# Reshaping a nanobody against an archaeal Ribonuclease P protein, one candidate at a time

The target is Ribonuclease P protein component 4 from Methanolacinia, possibly one domain of it.

Target sequence: MAPRRNKNTERKIAEERIERLFEAAHTVYEKDPSLSGRYVILAIKIAMKYRVKIPDRYRHSYCRKCFSFFSPGNNTRTRINSGKVTLTCTNCGYIRRYPIKERR

Starting nanobody, numbered sequentially along the chain rather than by an antibody scheme: QVQLVESGGGLVQAGGSLRLSCAASGSVSSDDVMGWYRQAPGKQRELVAAIFPGGVTYYADSVKGRFTISRDNAKNTVYLQMNSLKPGDTAVYYCNLNSFGINTDDEYWGQGTQVTVSS

Predicted starting complex, target first:
Amino acid sequence: MAPRRNKNTERKIAEERIERLFEAAHTVYEKDPSLSGRYVILAIKIAMKYRVKIPDRYRHSYCRKCFSFFSPGNNTRTRINSGKVTLTCTNCGYIRRYPIKERR
Amino acid sequence: QVQLVESGGGLVQAGGSLRLSCAASGSVSSDDVMGWYRQAPGKQRELVAAIFPGGVTYYADSVKGRFTISRDNAKNTVYLQMNSLKPGDTAVYYCNLNSFGINTDDEYWGQGTQVTVSS
Repeated sequence: MAPRRNKNTERKIAEERIERLFEAAHTVYEKDPSLSGRYVILAIKIAMKYRVKIPDRYRHSYCRKCFSFFSPGNNTRTRINSGKVTLTCTNCGYIRRYPIKERR
Repeated sequence: QVQLVESGGGLVQAGGSLRLSCAASGSVSSDDVMGWYRQAPGKQRELVAAIFPGGVTYYADSVKGRFTISRDNAKNTVYLQMNSLKPGDTAVYYCNLNSFGINTDDEYWGQGTQVTVSS
């Protein structure tokens, strides 16, 4: 019987795959935006399958409705009014509103 | 706080069909991802199907073409139509709700409903 991976090893591998997929989504976006979005969807599917977390730094990097990777100025519209940011995904029309936060 | 209640499980012969329902109550949002996991005795809980905001779906390879997930946002209810059932589909099926925001601690589970497929 070949050695079996334990649960912690499978989760660590899944975390590494998620990181690489978001990196790939960023890298490929200019050449192939559709493939970029498919990488985002695959990363989320891996997170669900292996019960691991999407890293916080990707919080606003994709549309939560259609899962397009966000490239500012290309597939997002940003409007600021009354201290709030309105972000629109121009691919599917999804709208997200959040307060303005200064920070890194 | 969210409460999830599953129904629709039971005993069915191979080739048969069942429809599972999961009603969510409390602080639910149409932006939450809902889905079904299953766990057979002695095995790990596995993802079966999920439905994302906007209607994107996921299916495990073992159930593609046989199972269909759907969601009624007005009732905060998710359904799993299971057709062409096989003995290998025997498991406790658990409803799951997850925001998939920054904090995955906002995850909720139902108590589970048994599905038994006899040959």

Every effect below rests on an interface score computed by a structure prediction model; structures and outcomes alike are predictions, not measurements, and whether any design really binds is unknown.

1. The first candidate carries Y58K and E107W. In the starting design, Y58 in CDR2 packs against the target's K45, and E107 in CDR3 forms a salt bridge with the target's R51. Predicted binding is sharply reduced, and the parent stays. Neither new side chain settles into a reliable position. A likely reason is charge: K58 would face another lysine, while W107 cannot pair with R51 as glutamate does. The two effects cannot be separated.

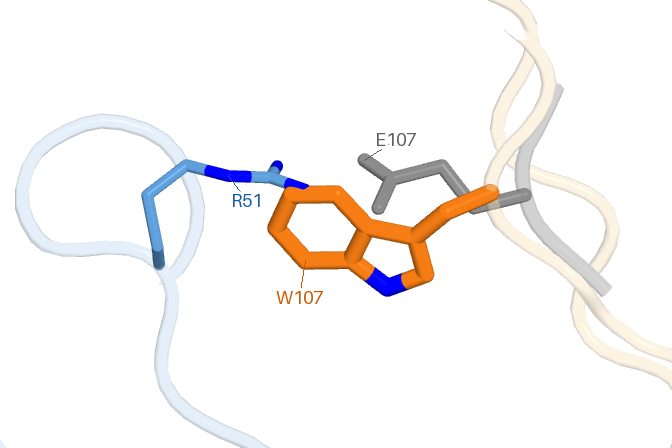
E107W near target residue R51, with the variant laid onto the earlier design's pose; old side chain gray, new one orange, target residues blue. Here and below, any dashes link polar atoms that lie close in one sampled model; the discussion ignores those that don't recur across predictions.

2. Next come D31F and Y58V. D31 in CDR1 makes only slight contact with the target's Y94, and Y58 packs against K45. This candidate heavily underperforms the parent in silico, so neither substitution is kept. Again the model places neither side chain with confidence. Phenylalanine removes a negative charge near a basic surface, and valine is smaller than tyrosine; either change could contribute.

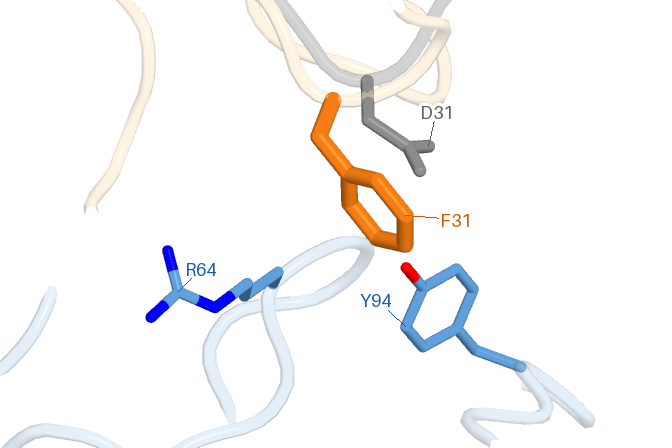
D31F near target residues R64 and Y94, with the variant laid onto the earlier design's pose.

3. F52L and T104D are tried together. F52 in CDR2 packs against the target's I44 and F67; T104 in CDR3 packs against K53. Predicted binding is essentially unchanged, and the parent is retained. L52 keeps both partners and adds M48, while D104 forms a salt bridge with the target's K101. However, F100 loses its backbone hydrogen bond to R64. Leucine probably works here because it is also hydrophobic.

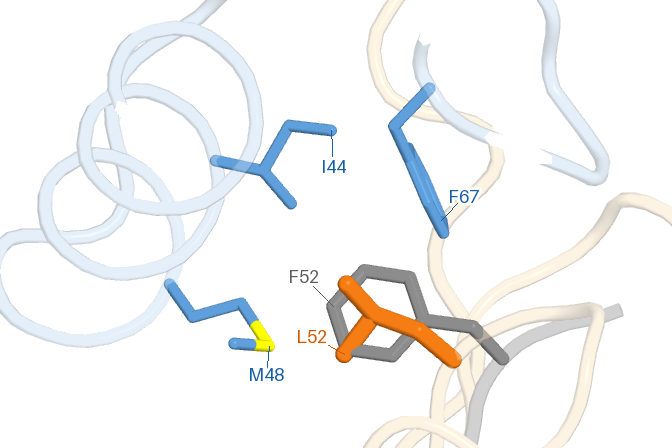
F52L near target residues I44, M48 and F67.

4. G54P is a single substitution in CDR2, where G54 lightly touches the target's K65. Predicted binding is reduced, so the glycine stays. No trustworthy placement emerges for P54, and the contacts offer no explanation. Proline restricts the backbone far more than glycine, which may not suit this loop.

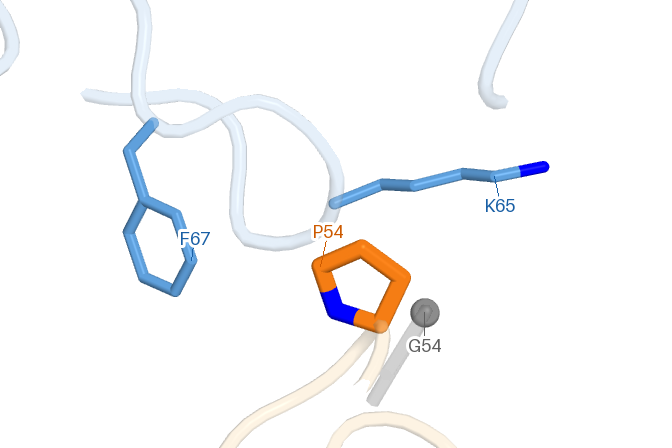
G54P near target residues K65 and F67.

5. This candidate pairs G101S with I102L in CDR3. G101 lies lightly against the target's R64, and I102 against R59 and R64. The pair underperforms in silico and is not carried forward. Yet L102 now packs against H60 and Y98 and gains a backbone hydrogen bond to the target's K101, while D105 packs against R59 and forms a salt bridge with it. S101 makes only slight contact with R59 and R64. F100 loses its packing on M48, a possible cost, but the contacts do not clearly account for the result.

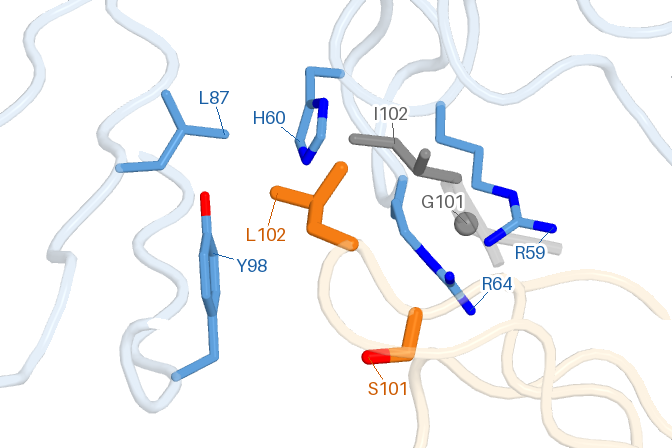
G101S and I102L near target residues R59, H60, R64, L87 and Y98, with the old binder laid onto the new pose.

6. Y58G tests position 58 alone, replacing the tyrosine that packs against the target's K45. Predicted binding is reduced, and Y58 remains in the parent. The new residue has no confident placement. Glycine has no side chain with which to cover K45, which probably explains at least part of the loss.

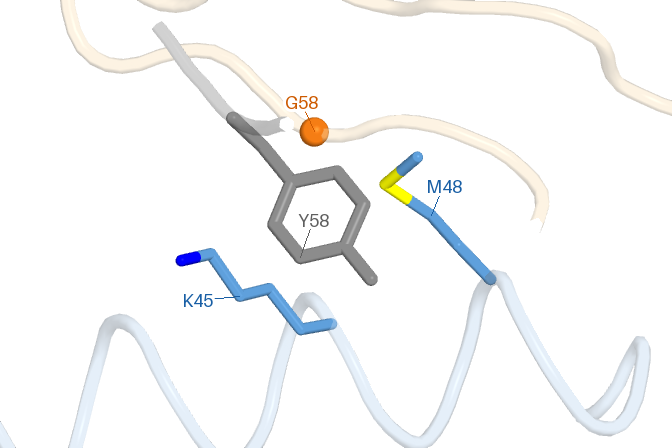
Y58G near target residues K45 and M48.

7. G55D and T104D come together. G55 in CDR2 has no steady contact with the target, whereas T104 packs against K53. The candidate falls below the parent in predicted binding and is set aside. Neither aspartate is placed reliably. T104D was neutral when paired with F52L, so G55D comes under suspicion, perhaps because aspartate is less flexible than glycine. No candidate isolates it.

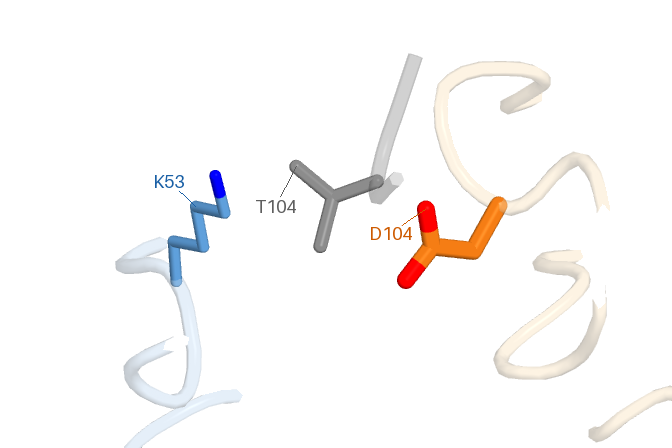
T104D near target residue K53, with the variant laid onto the earlier design's pose.

8. P53L changes a CDR2 proline that only grazes the target's R64 and K65. Predicted binding is improved, and P53L is carried forward in a new parent. L53 packs against K65 and Y94. Nearby, D31 now packs against R64 and forms a salt bridge with R96. Leucine's longer hydrophobic side chain likely gives the loop a better surface to set against Y94.

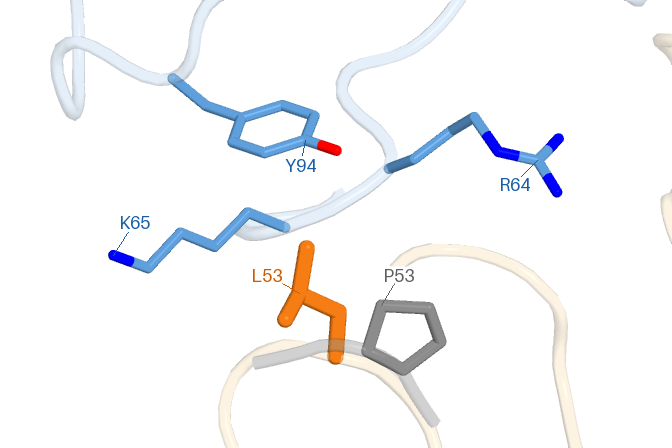
P53L near target residues R64, K65 and Y94.

9. On the L53 parent, G101K replaces a CDR3 glycine that lightly touches the target's R59. Predicted binding drops steeply, and G101 is kept. The binder's K101 does gain a backbone hydrogen bond to R59, but that does not rescue the candidate. The likely problem is a positive side chain added beside a cluster of target arginines.

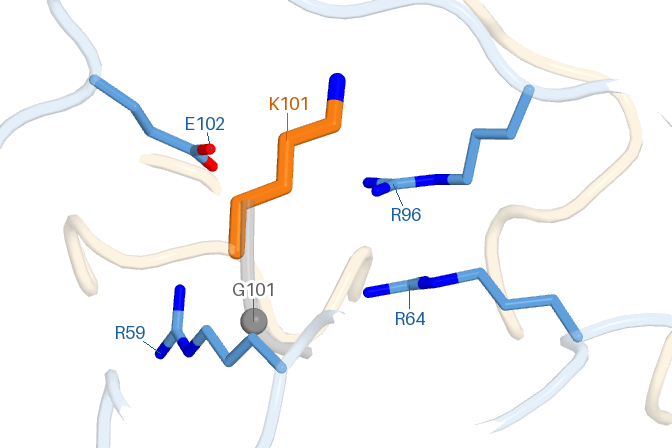
G101K near target residues R59, R64, R96 and E102.

10. Y58G returns, now with S99G. Y58 still packs against K45, and S99 in CDR3 makes a backbone hydrogen bond to the target's R64. The pair is predicted to be far weaker than the parent, which remains in place. Neither glycine is positioned with confidence. Y58G also underperformed alone, so lost cover over K45 probably contributes; the share due to S99G is unknown.

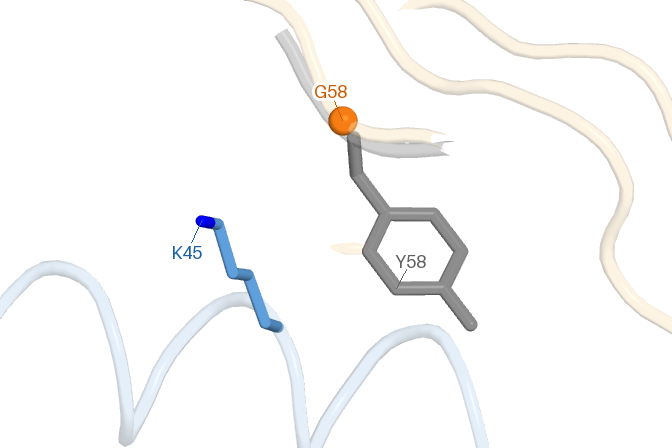
Y58G near target residue K45, with the variant laid onto the earlier design's pose.

11. V56M and F100W both enlarge hydrophobic side chains. V56 in CDR2 packs against the target's I41 and F67; F100 in CDR3 packs against I44, M48 and I54 and has a backbone hydrogen bond to R64. Predicted binding is probably reduced, though with some doubt, and the parent stays. M56 keeps its partners and adds K45. W100 keeps I44 and the backbone bond and packs on R64, but loses M48 and I54; S99 loses its own backbone bond to R64. Tryptophan may simply be too bulky here.

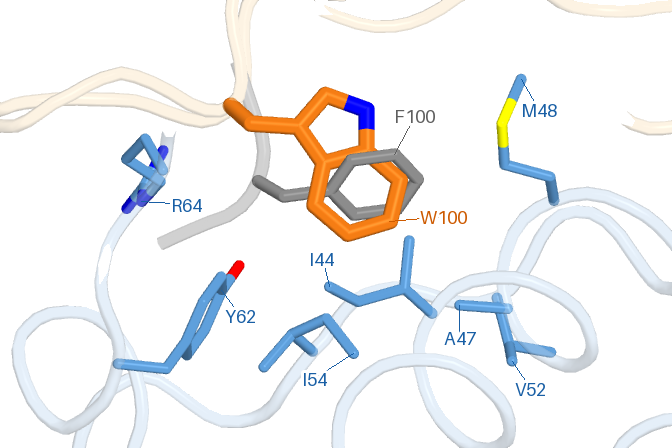
F100W near target residues I44, A47, M48, V52, I54, Y62 and R64.

12. This candidate joins Y58D to I102F. Y58 packs against the target's K45, and I102 against R96. It outperforms the parent in silico, so both substitutions are carried forward alongside P53L. D58 still packs against K45, and F102 now packs against H60 and Y98. Aspartate's negative charge suits a lysine neighbor, and phenylalanine offers an aromatic surface to aromatic residues. Which one matters more is not resolved.

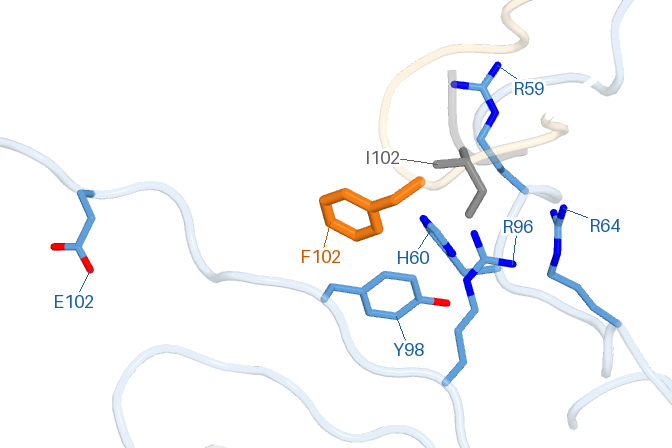
I102F near target residues R59, H60, R64, R96, Y98 and E102.

13. L53P, which restores the original proline, is paired with G101D. L53 packs against the target's K65 and Y94; G101 has a backbone hydrogen bond to R59. Predicted binding is greatly reduced, and neither change is kept. P53 packs against F67 instead, and D101 only brushes R59, R64 and R96. D31 loses its packing on R64 and its salt bridges with R64 and R96, although A50 gains M48 and T104 gains a backbone bond to R59. Losing D31's charge pairing is a plausible cause.

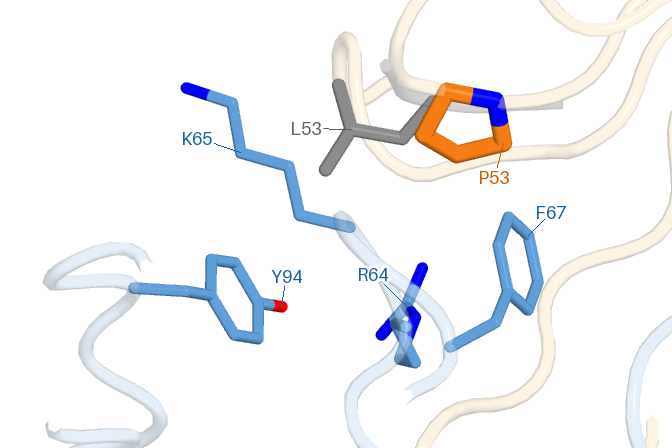
L53P near target residues R64, K65, F67 and Y94.

14. D31M and V33I both alter CDR1. D31 forms salt bridges with the target's R64 and R96, a side-chain hydrogen bond to Y94 and a backbone one to R64; V33 packs against M48. The candidate is predicted to bind less well, and the parent holds. M31 has no steady contact, while I33 still packs against M48. Small gains appear at D32, Y37 and A50, and L47 loses K49. The likeliest cost is the missing negative charge at position 31.

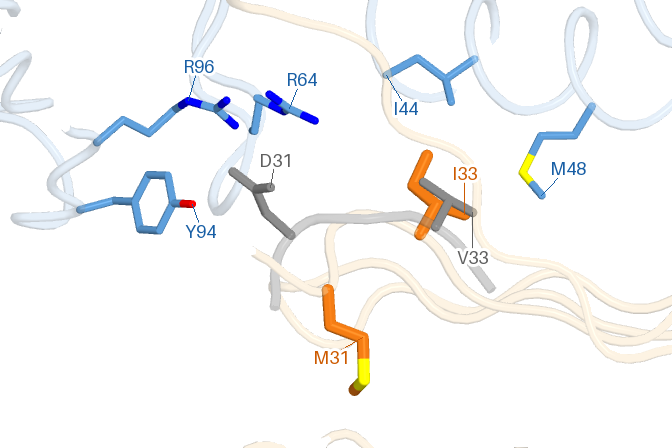
D31M and V33I near target residues I44, M48, R64, Y94 and R96.

15. F52M and L53A are neighbors in CDR2. F52 packs against the target's I44 and F67, and L53 against K65 and Y94. Predicted binding barely moves, and the parent is retained. M52 keeps its partners and adds I41. A53 holds K65 and reaches F67 but loses Y94; D31 loses its salt bridges, and F102 its packing on H60. Methionine, also hydrophobic, may offset what the small alanine gives up.

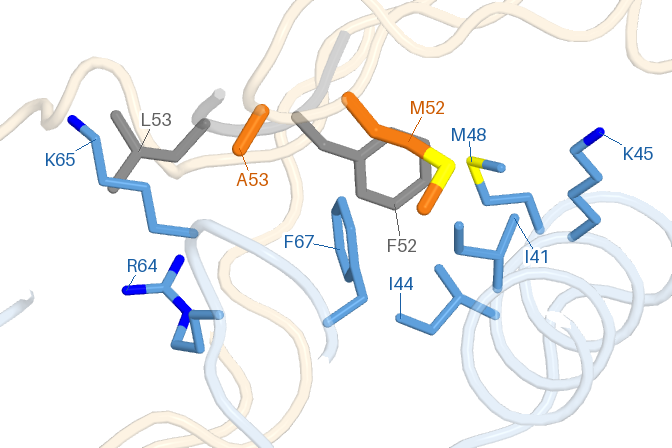
F52M and L53A near target residues I41, I44, K45, M48, R64, K65 and F67.

16. L53I is combined with F100S. L53 packs against K65 and Y94, while F100 packs against the target's I44, A47, M48 and I54 and has a backbone hydrogen bond to R64. Predicted binding falls severely, so both parent residues stay. The whole pose shifts: I53 retains only K65, S100 merely grazes R59 and R64, and D31 loses its hydrogen bonds to R64 and Y94. Serine is probably too small and polar for this hydrophobic site, though L53I may also contribute.

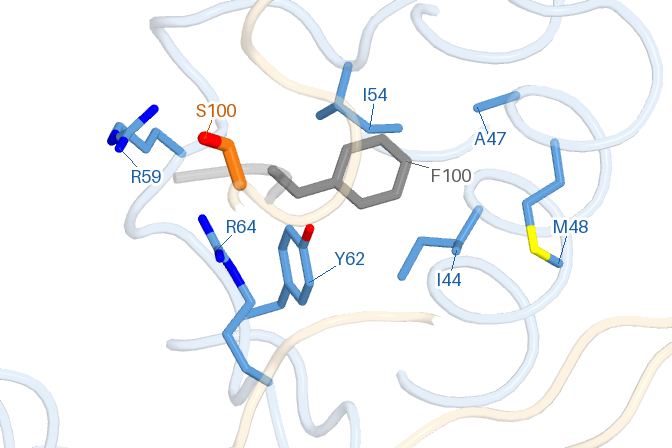
F100S near target residues I44, A47, M48, I54, R59, Y62 and R64.

17. N103Y and D105Y put two tyrosines into CDR3. N103 lightly touches the target's R59, and D105 forms a salt bridge with it. The candidate underperforms the parent in silico and is not adopted. Y103 does pack against P99, I100 and K101 of the target and hydrogen-bonds to their backbone, and Y105 packs against K53. But D31 and S99 lose their bonds to R64. Removing the negative charge opposite R59 is a likely drawback.

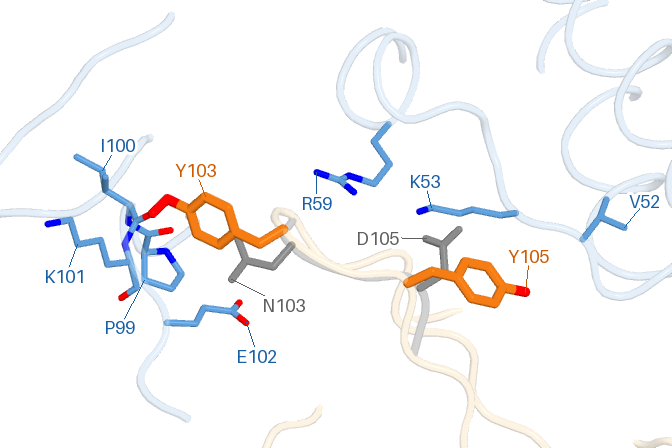
N103Y and D105Y near target residues V52, K53, R59, P99, I100, K101 and E102.

18. F52M returns, this time with F100L. F52 packs against I44 and F67; F100 packs against I44, A47, M48 and I54 and has a backbone hydrogen bond to R64. Predicted binding is improved, and both substitutions are carried forward. M52 adds K45 to its partners. L100 keeps I44 and gains R64 but gives up the others and the backbone bond, while N98 now packs against M48. Smaller, still hydrophobic leucine may fit better, though the contacts alone do not show why.

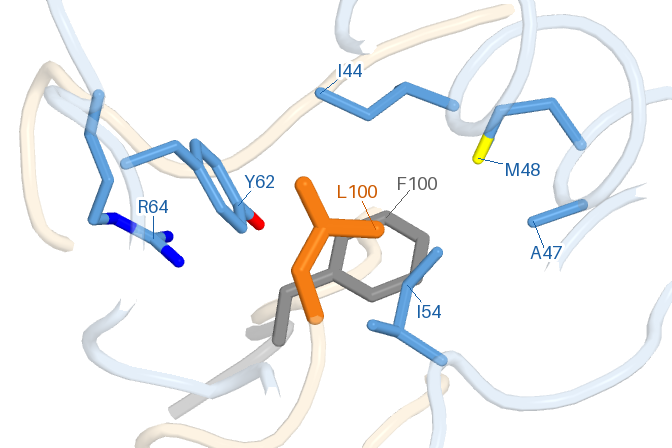
F100L near target residues I44, A47, M48, I54, Y62 and R64.

The overall best is this candidate, which carries F52M, P53L, Y58D, F100L and I102F and is predicted to be far better than the starting design.

Final sequence: QVQLVESGGGLVQAGGSLRLSCAASGSVSSDDVMGWYRQAPGKQRELVAAIMLGGVTDYADSVKGRFTISRDNAKNTVYLQMNSLKPGDTAVYYCNLNSLGFNTDDEYWGQGTQVTVSS

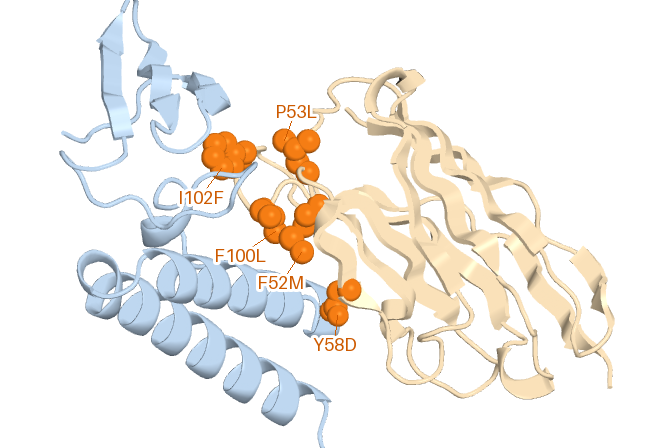
The whole final complex, target pale blue and binder pale orange, with the side chains that differ from the start shown as orange spheres.

What does this target want from a binder? The predictions favor hydrophobic side chains over its I44 and F67, supplied by CDR2 and CDR3. Position 52 accepts phenylalanine, leucine or methionine. Position 100 appears to want a hydrophobic residue of moderate size: leucine appears in the best design, while serine and tryptophan appear only in weaker pairs. Leucine at 53 has the clearest support, because P53L improves the prediction by itself.

Around this hydrophobic center the target is strongly basic, so negative charge is favored. D31 and D32 face R64, with D31 also reaching R96, and E107 pairs with R51. Candidates that replace D31 or E107 all fare worse, though always with a second substitution present. Aspartate at 58, beside K45, and phenylalanine at 102, near R59 and H60, arrive together in an improved candidate, so their credit is shared.

The predictions advise against adding positive charge near the arginines, as G101K shows on its own. They also favor leaving G54 and G101 alone: G54P is worse by itself, and every substitution tried at 101 sits in a weaker candidate. New contacts are not enough if they cost the charge pairing or the hydrophobic fit.